# A minibinder against a TrmB-family domain

A tyrosine on a loop is the landmark of this site on the TrmB N-terminal domain-containing protein, a transcription regulator. It lies just past the end of a helix, and a second loop completes the neighboring surface. The starting design was a helical minibinder of 66 residues. All structures and binding changes described here were computed, with none measured at the bench.

Target sequence: MKGKRIHVADTLISLGLGRPVARTLAYLNTVYEATSYELGTVTGLPQPEVSIVMRQLKEHDWINEREEKKQGKGRPYKIYTLKVGFKDIITQLENQQRNAVEEVQARIKRLKELGK

Starting binder: QLTRQERIGRLFEAARQAVEQAAKEKGLSEDELFDAYARLRRAVLDNADDVEATRRRLEEIVREVQ

Folding the sequences together gives this model.
């Protein structure tokens, strides 16, 4: 087992996240905050796809979003921060996987009981 | 004059840069570097808007990496 590397994005993908979401999360862990423009630059995603990713992260309740206002000029832009620790995200995903497995096992057990 | 959020952000950035420099000098693995980032994040989350508490915890983490 020594010599195997644990890649954060790969681990997140194995826990059920899409690759764009996993890459965005891995980056957000390394910075205090990021704009939607910065996220697009780092991930290589077009802005519409960045919006989709950030909506998914917001639905998980993992990020805060705020707008930075300019004095009546320029467009406001969105700034994102993680509001949970990254290890807490991993734990939540592990629990989701465990619950899914347990649900399947309960259904299997019920079917076995029917054959008795 | 900087807000608390701006001060914490600057402290985080300085700590991140120090961690990255130490990682380069010591040859930290990707896992060790990512763990350091996660510890920096936890420091900010645990200390909310307390700039001094955040500063102390971030500096402690940097020293432990160095």
């Amino acid at each position: 087992m020594k010599g195997k590397r644990i890649h954060v994005a790969d681990t997140l993908i194995s826990l059920g996240l899409g690759r764009p979401v996993a890459r965005t999360l891995a980056y957000l862990n390394t910075v205090y905050e990021a704009t939607s423009y910065e996220l697009g630059t780092v991930t290589g995603l077009p802005q519409p796809e960045v919006s989709i990713v950030m909506r998914q992260l917001k639905e998980h309740d993992w990020i805060n979003e705020r707008e930075e206002k300019k004095q009546g000029k320029g467009r406001p832009y969105k700034i994102y921060t993680l509001k949970v620790g990254f290890k807490d995200i991993i734990t939540q995903l592990e629990n989701q996987q465990r619950n899914a497995v347990e649900e399947v096992q309960a259904r299997i057990k019920r079917l076995k009981e029917l054959g008795k | 004059q900087l807000t608390r959020q701006e001060r914490i952000g600057r402290l985080f950035e300085a700590a991140r840069q120090a961690v990255e420099q130490a990682a380069k000098e010591k040859g930290l693995s990707e896992d060790e570097l990512f763990d350091a980032y996660a510890r920096l994040r936890r420091a900010v989350l645990d200390n909310a808007d307390d700039v001094e508490a955040t500063r102390r915890r971030l500096e402690e983490i940097v020293r432990e990496v160095q």

In the starting model, binder helix 1 laid Ile8 and Phe12 against that tyrosine, target Tyr32. Helix 2 placed Phe34 among target Val8, Asn29 and Phe86, and Leu45 against target Lys83 and Val84. Each variant was made from the best design to that point, called the parent sequence.

## R41K and R42Y

Predicted binding by the R41K/R42Y variant surpassed that of the starting design. In helix 2, Lys41 kept the arginine's hydrogen bonds to the target backbone at Leu28 and Val31, lost the one at Tyr32, and added contact with Asn29. Tyr42 traded a salt bridge to target Asp88 for packing along Gly85, Lys87 and Asp88, with backbone and side-chain hydrogen bonds. A ring with a polar tip plausibly suited that surface, although neither substitution was isolated. Both were carried forward.

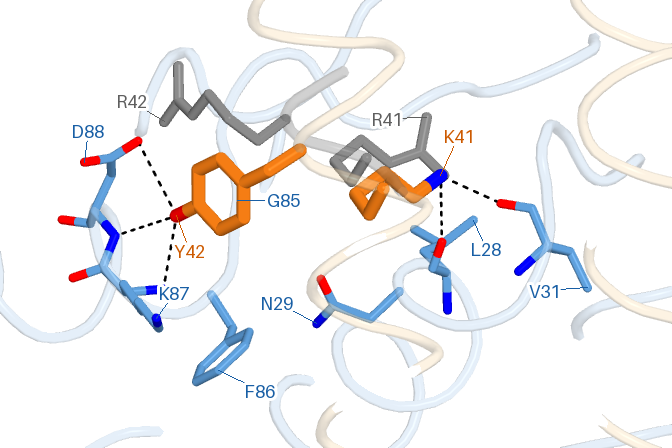
R41K and R42Y near target Leu28, Asn29, Val31 and Gly85 to Asp88, with old side chains gray, new ones orange and target residues blue. Each close-up shows one of several predicted models, with close polar atoms joined by dashes; the description keeps to bonds found in a majority of the models.

## K41R and Y42M

Computationally, the binder carrying K41R and Y42M compared unfavorably with the parent sequence. Arg41 made the same backbone hydrogen bonds as lysine but lost target Asn29, while Met42 only grazed target Gly85. Either loss could have contributed.

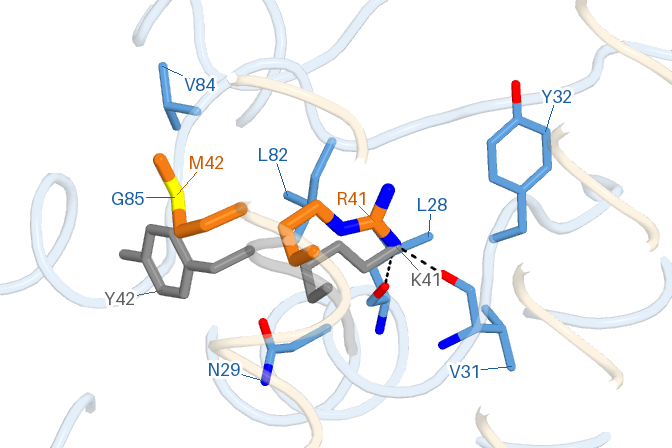
K41R and Y42M beside target Leu28, Asn29, Val31, Leu82 and Gly85.

## Q5R and R16K

Q5R and R16K, both in helix 1, were together expected to improve binding. Arg5 preserved the glutamine's packing and main-chain hydrogen bond with target Tyr32 and reached on to target Arg66, despite their like charges. Lys16 hydrogen-bonded to the backbone of target Thr30, which Arg16 had only brushed in the parent sequence. Either may have steadied the helix against the target, and both were kept.

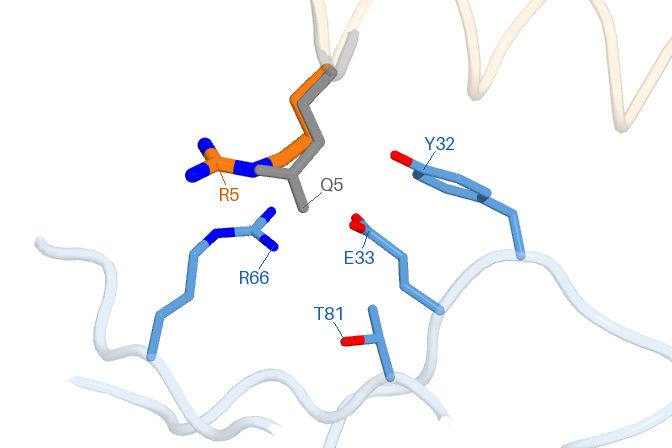
Q5R with target Tyr32, Glu33, Arg66 and Thr81.

## K24R and A38S

Introducing K24R and A38S raised predicted binding. Position 24 in helix 1 had no lasting target contact with either side chain. In helix 2, Ala38 had scarcely reached target Asn29, whereas Ser38 hydrogen-bonded to it. A hydroxyl adds a polar partner with little bulk, making serine the likelier contributor. Both substitutions joined the parent sequence.

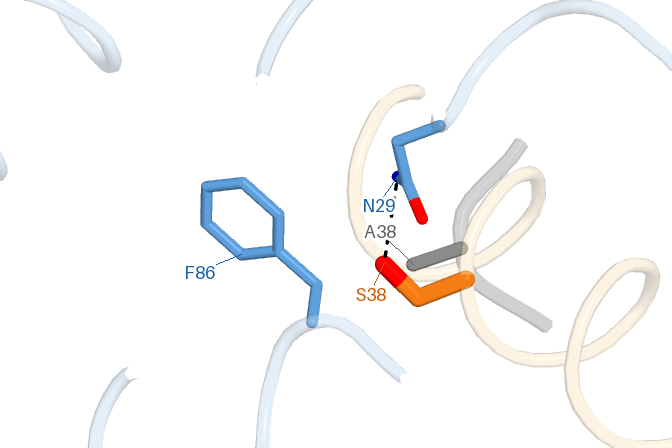
A38S beside target Asn29 and Phe86.

## E13D and Y42E

The E13D/Y42E mutant looked like a wash in the predictions, so the parent sequence stayed. Position 13 remained marginal, skimming target Tyr32. Glu42 gave up the tyrosine's packing and hydrogen bonds and only brushed target Lys87, while binder Lys41 gained a bond to the target Tyr32 backbone. The contacts did not readily explain so little change, but Tyr42 appeared replaceable.

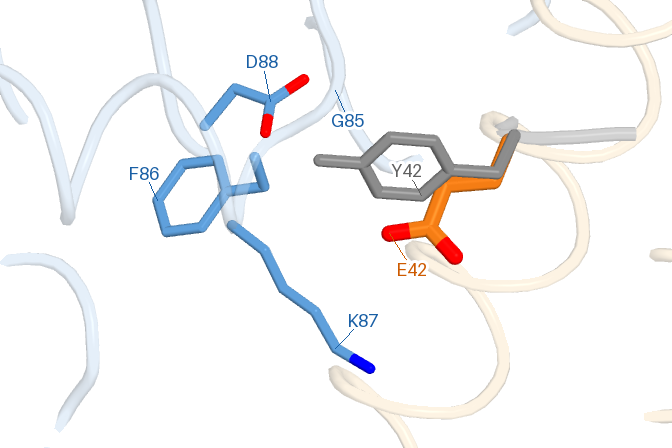
Y42E against target Gly85, Phe86, Lys87 and Asp88.

## G9F and F12I

Carrying G9F and F12I, the binder was predicted to bind far worse than the parent sequence. Phe12 had spanned target Thr30, Val31 and Tyr32, but Ile12 reached only Tyr32. Phe9 added a ring against that same tyrosine, and binder Arg5 lost its main-chain bond to it. Crowding at position 9, reduced coverage at 12, or both may have been responsible.

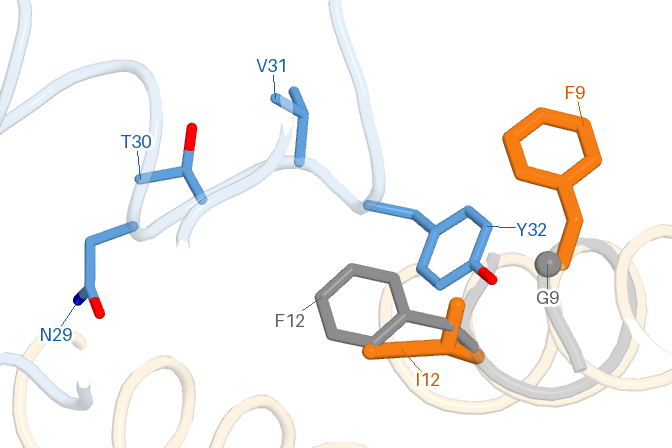
G9F and F12I alongside target Asn29 to Tyr32.

## D35E and Y37H

Modelled binding by the D35E/Y37H variant resembled that of the parent sequence, which was retained. Neither acid at position 35 held a target contact. His37 kept the tyrosine's contact with target Thr30 but not Met1, and binder Phe34 lost target Asn29. A smaller ring seemed adequate at this part of helix 2.

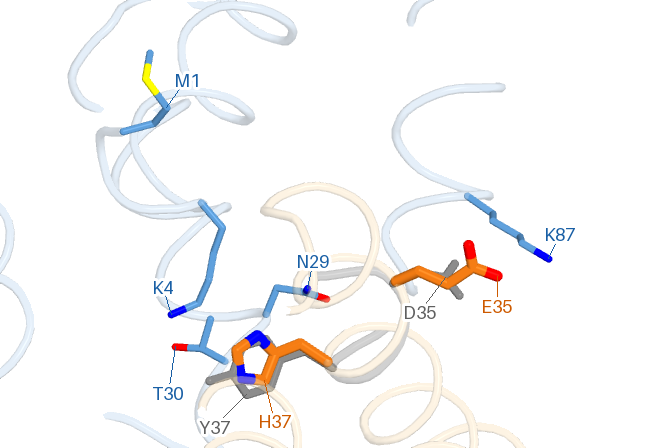
D35E and Y37H with target Met1, Lys4, Asn29, Thr30 and Lys87.

## S38H and Y42L

In the calculations, the binder with S38H and Y42L compared very poorly with the parent sequence. His38 abandoned target Asn29 for Gly85, Lys87 and the Phe86 backbone, while Leu42 made only glancing contact with Gly85. Binder Phe34 and Lys41 also lost contacts with target Ala26 and Leu28, respectively. Since glutamate had been tolerated at 42, histidine's bulk was a suspect, though leucine's lack of polarity could also have mattered.

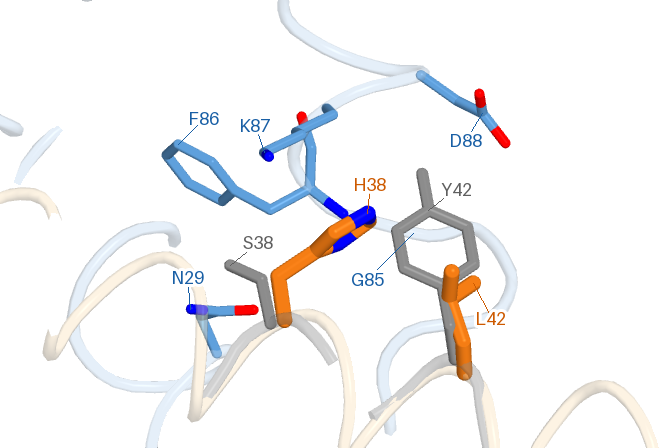
S38H and Y42L near target Asn29 and Gly85 to Asp88.

## F34L and Y37R

F34L with Y37R was expected to weaken binding sharply. Binder Phe34 had lain among target Val8, Ala26, Asn29 and Phe86, and leucine retained only Val8. Arg37 replaced the ring's packing against target Met1 and Thr30 with fleeting contacts, including one near the like-charged Lys4. Both substitutions removed aromatic surface, and their effects could not be separated.

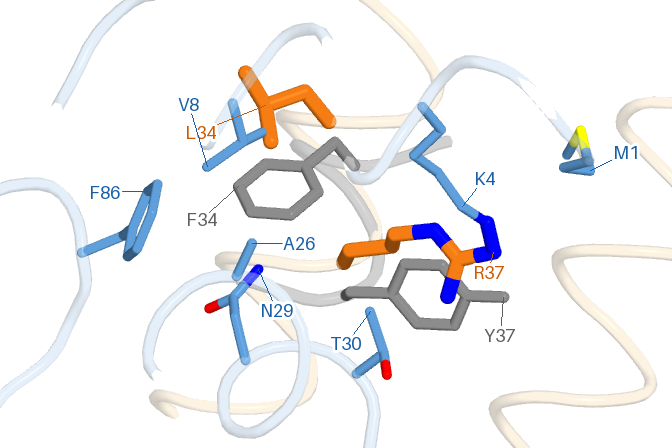
F34L and Y37R among target Met1, Lys4, Val8, Ala26, Asn29, Thr30 and Phe86.

## G9W and K41I

Introducing G9W and K41I greatly lowered predicted binding. The complex could not be placed reliably, so new contacts were unknown. On chemical grounds, isoleucine could not replace the Lys41 amine that bonded to the target Leu28 and Val31 backbone, and tryptophan may have overcrowded the space beside target Tyr32.

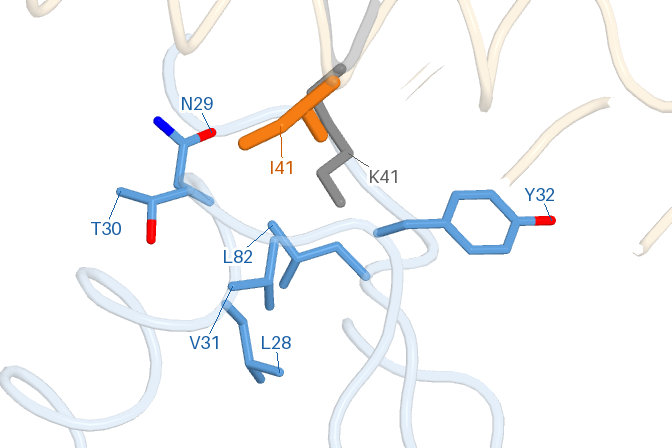
K41I near target Leu28 to Tyr32 and Leu82, with the variant laid onto the earlier design's pose.

## F34Q and Y37K

The F34Q/Y37K mutant looked like a large step backward in the modelling. Gln34 lay against target Lys4 instead of the phenylalanine's partners, and Lys37 left target Met1 and Thr30, merely skimming Asn29. Binder Lys41 and Tyr42 also lost some hydrogen bonds. Flexible polar side chains probably could not seat helix 2 as the rings had.

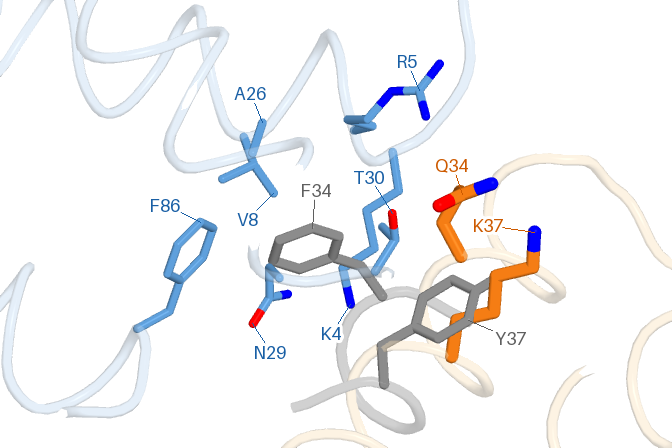
F34Q and Y37K with target Lys4, Val8, Ala26, Asn29, Thr30 and Phe86.

## F34L and S38D

With F34L and S38D, the binder was predicted to bind worse than the parent sequence. Leu34 again reached only target Val8. Asp38 kept the serine's hydrogen bond to target Asn29 and added bonds to the Phe86 and Lys87 backbone. The drop was smaller than with F34L/Y37R, perhaps because aspartate compensated or because Tyr37 remained.

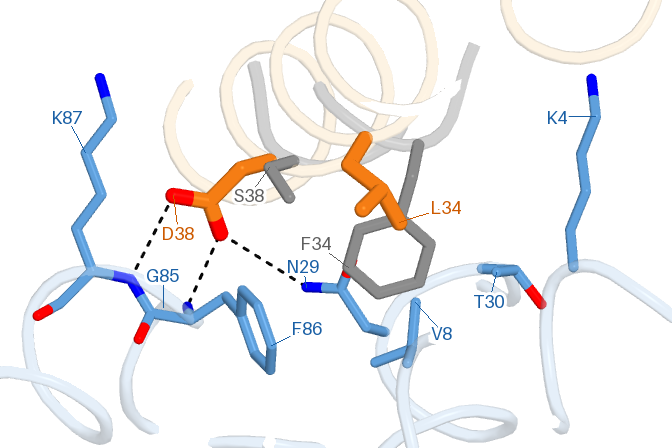
F34L and S38D near target Val8, Asn29 and Gly85 to Lys87.

## E13R and D31N

Computed binding by the E13R/D31N variant trailed far behind that of the parent sequence. Glu13 had hardly met the target, but Arg13 formed salt bridges with target Glu33 and Glu68 and a hydrogen bond with Tyr77. Position 31 stayed peripheral, brushing target Lys2 instead of His7. The binder shifted, and its Arg5 and Ile8 came off target Tyr32, suggesting that the new charge pairs came at the expense of better packing.

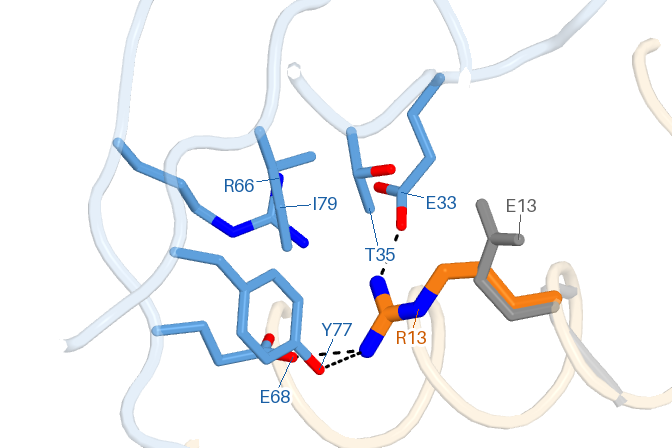
E13R with target Glu33, Arg66, Glu68 and Tyr77, with the old binder laid onto the new pose.

## F12L and D35E

Computationally, the binder carrying F12L and D35E fared much worse than the parent sequence. Leu12 held target Val31 and Tyr32 but lost Thr30, and binder Arg5 and Lys16 lost their hydrogen bonds to Tyr32 and Thr30. Glu35 only grazed target Lys87. Because D35E had been tolerated earlier, removing the Phe12 ring was the probable cause.

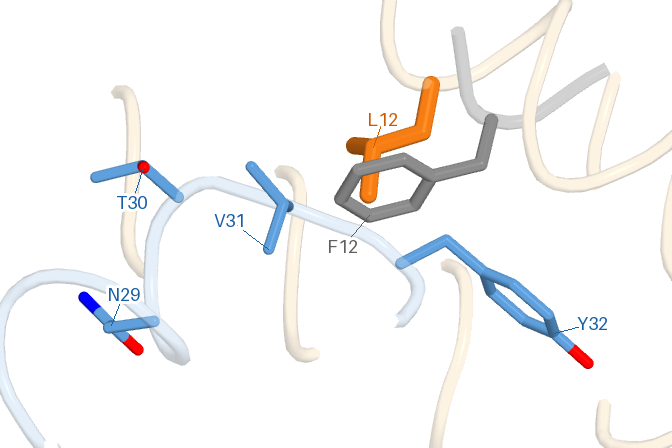
F12L beside target Asn29, Thr30, Val31 and Tyr32.

## F34L and R55A

F34L with R55A was expected to weaken binding substantially. Leu34 once more lost target Ala26, Asn29 and Phe86, and new polar contacts from binder Glu30 to target Arg5 and His7 apparently did not compensate. Position 55 in helix 3 had no persistent target contact either way. This pointed most directly to Phe34, although an effect of Ala55 on the fold could not be excluded.

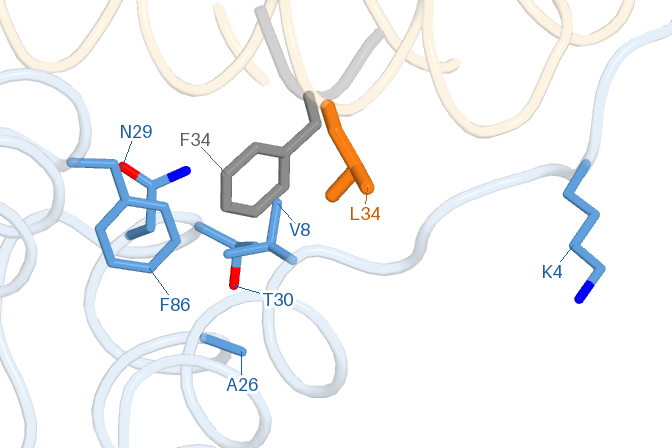
F34L among target Lys4, Val8, Ala26, Asn29, Thr30 and Phe86.

## R5L and Y37M

Introducing R5L and Y37M lowered modelled binding steeply. In the parent sequence, binder Arg5 had lain against target Tyr32 and Arg66 and formed a salt bridge with Glu68. Leu5 kept only the main-chain bond to Tyr32. Met37 retained just target Thr30, as the tolerated histidine had, so position 5 seemed the likelier cause, though losing the ring at 37 may also have counted.

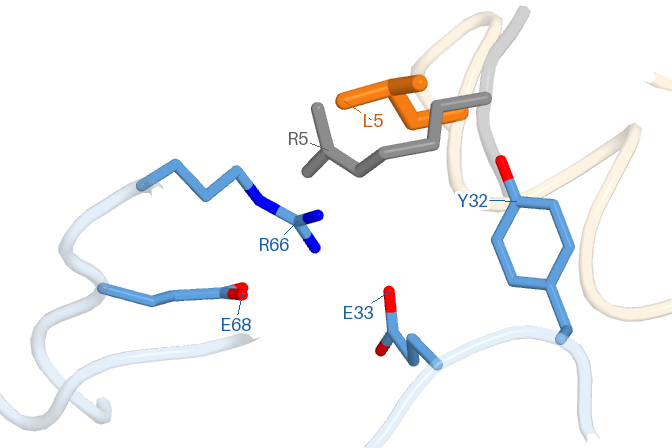
R5L with target Tyr32, Glu33, Arg66 and Glu68.

## F34L and Y37W

The F34L/Y37W mutant looked like a major setback in the predictions. Trp37 preserved the tyrosine's contacts with target Met1 and Thr30, but Leu34 was again confined to Val8, and binder Ser38 lost its bond to target Asn29. A larger ring nearby evidently could not stand in for Phe34.

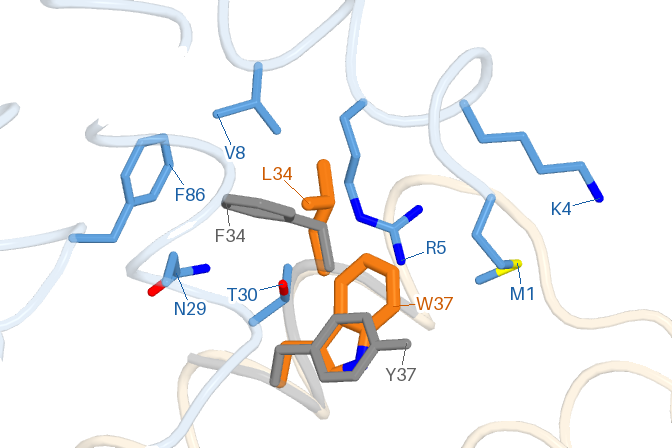
F34L and Y37W near target Met1, Val8, Asn29, Thr30 and Phe86.

## E20D and D31E

Carrying E20D and D31E, the binder was predicted to bind much like the parent sequence, which stayed in place. The shorter Asp20 lost target Met1, and Glu31 lost a faint contact with target His7. Binder Lys16, Phe34 and Lys41 also shed contacts without evident cost. Both substitutions probably lay at a forgiving rim of the interface.

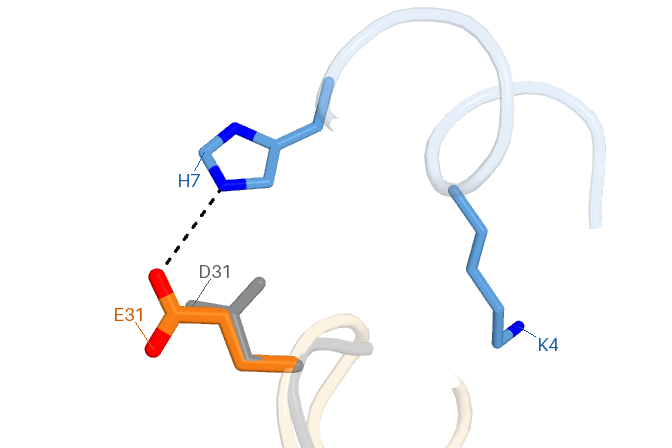
D31E near target Lys4 and His7.

## What the target asks of a binder

The best design was the K24R/A38S variant, which also carried Q5R, R16K, R41K and R42Y. Its predicted binding was far better than that of the starting design, and its interface was modelled with confidence.

Final binder: QLTRRERIGRLFEAAKQAVEQAAREKGLSEDELFDAYSRLKYAVLDNADDVEATRRRLEEIVREVQ

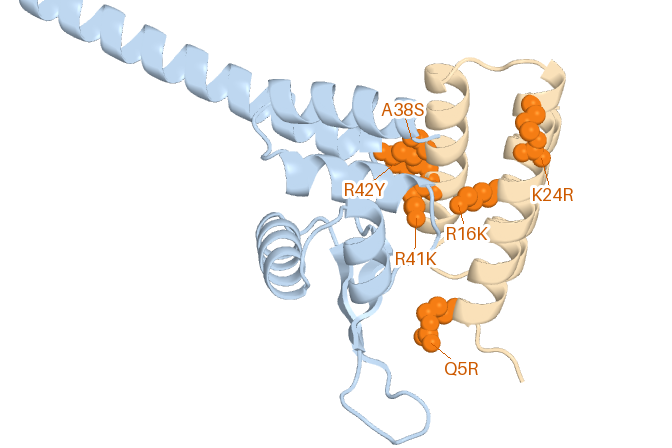
The final complex, with the target pale blue, the binder pale orange and side chains that differ from the start as orange spheres.

The predictions most clearly favored two binder phenylalanines: Phe12 across target Thr30 to Tyr32, and Phe34 among target Val8, Ala26, Asn29 and Phe86. Every variant that replaced either fared worse. Around target Tyr32, they also favored keeping binder Ile8 in place and a long side chain at position 5, with arginine able to reach target Glu68.

Support for the other positions was less direct, since substitutions came in pairs. The favored binder used lysines at 16 and 41 to bond to the target backbone, a small polar residue at 38 for target Asn29, and a ring at 37 against target Thr30. Tyrosine at 42 covered target Gly85 to Asp88, though glutamate was tolerated, as were exchanges between acids at 13, 20, 31 and 35.

The predictions argued against bulk at binder positions 9 and 38, nonpolar replacements at 5, 41 and 42, and arginine at 13, whose new salt bridges accompanied the loss of packing against target Tyr32.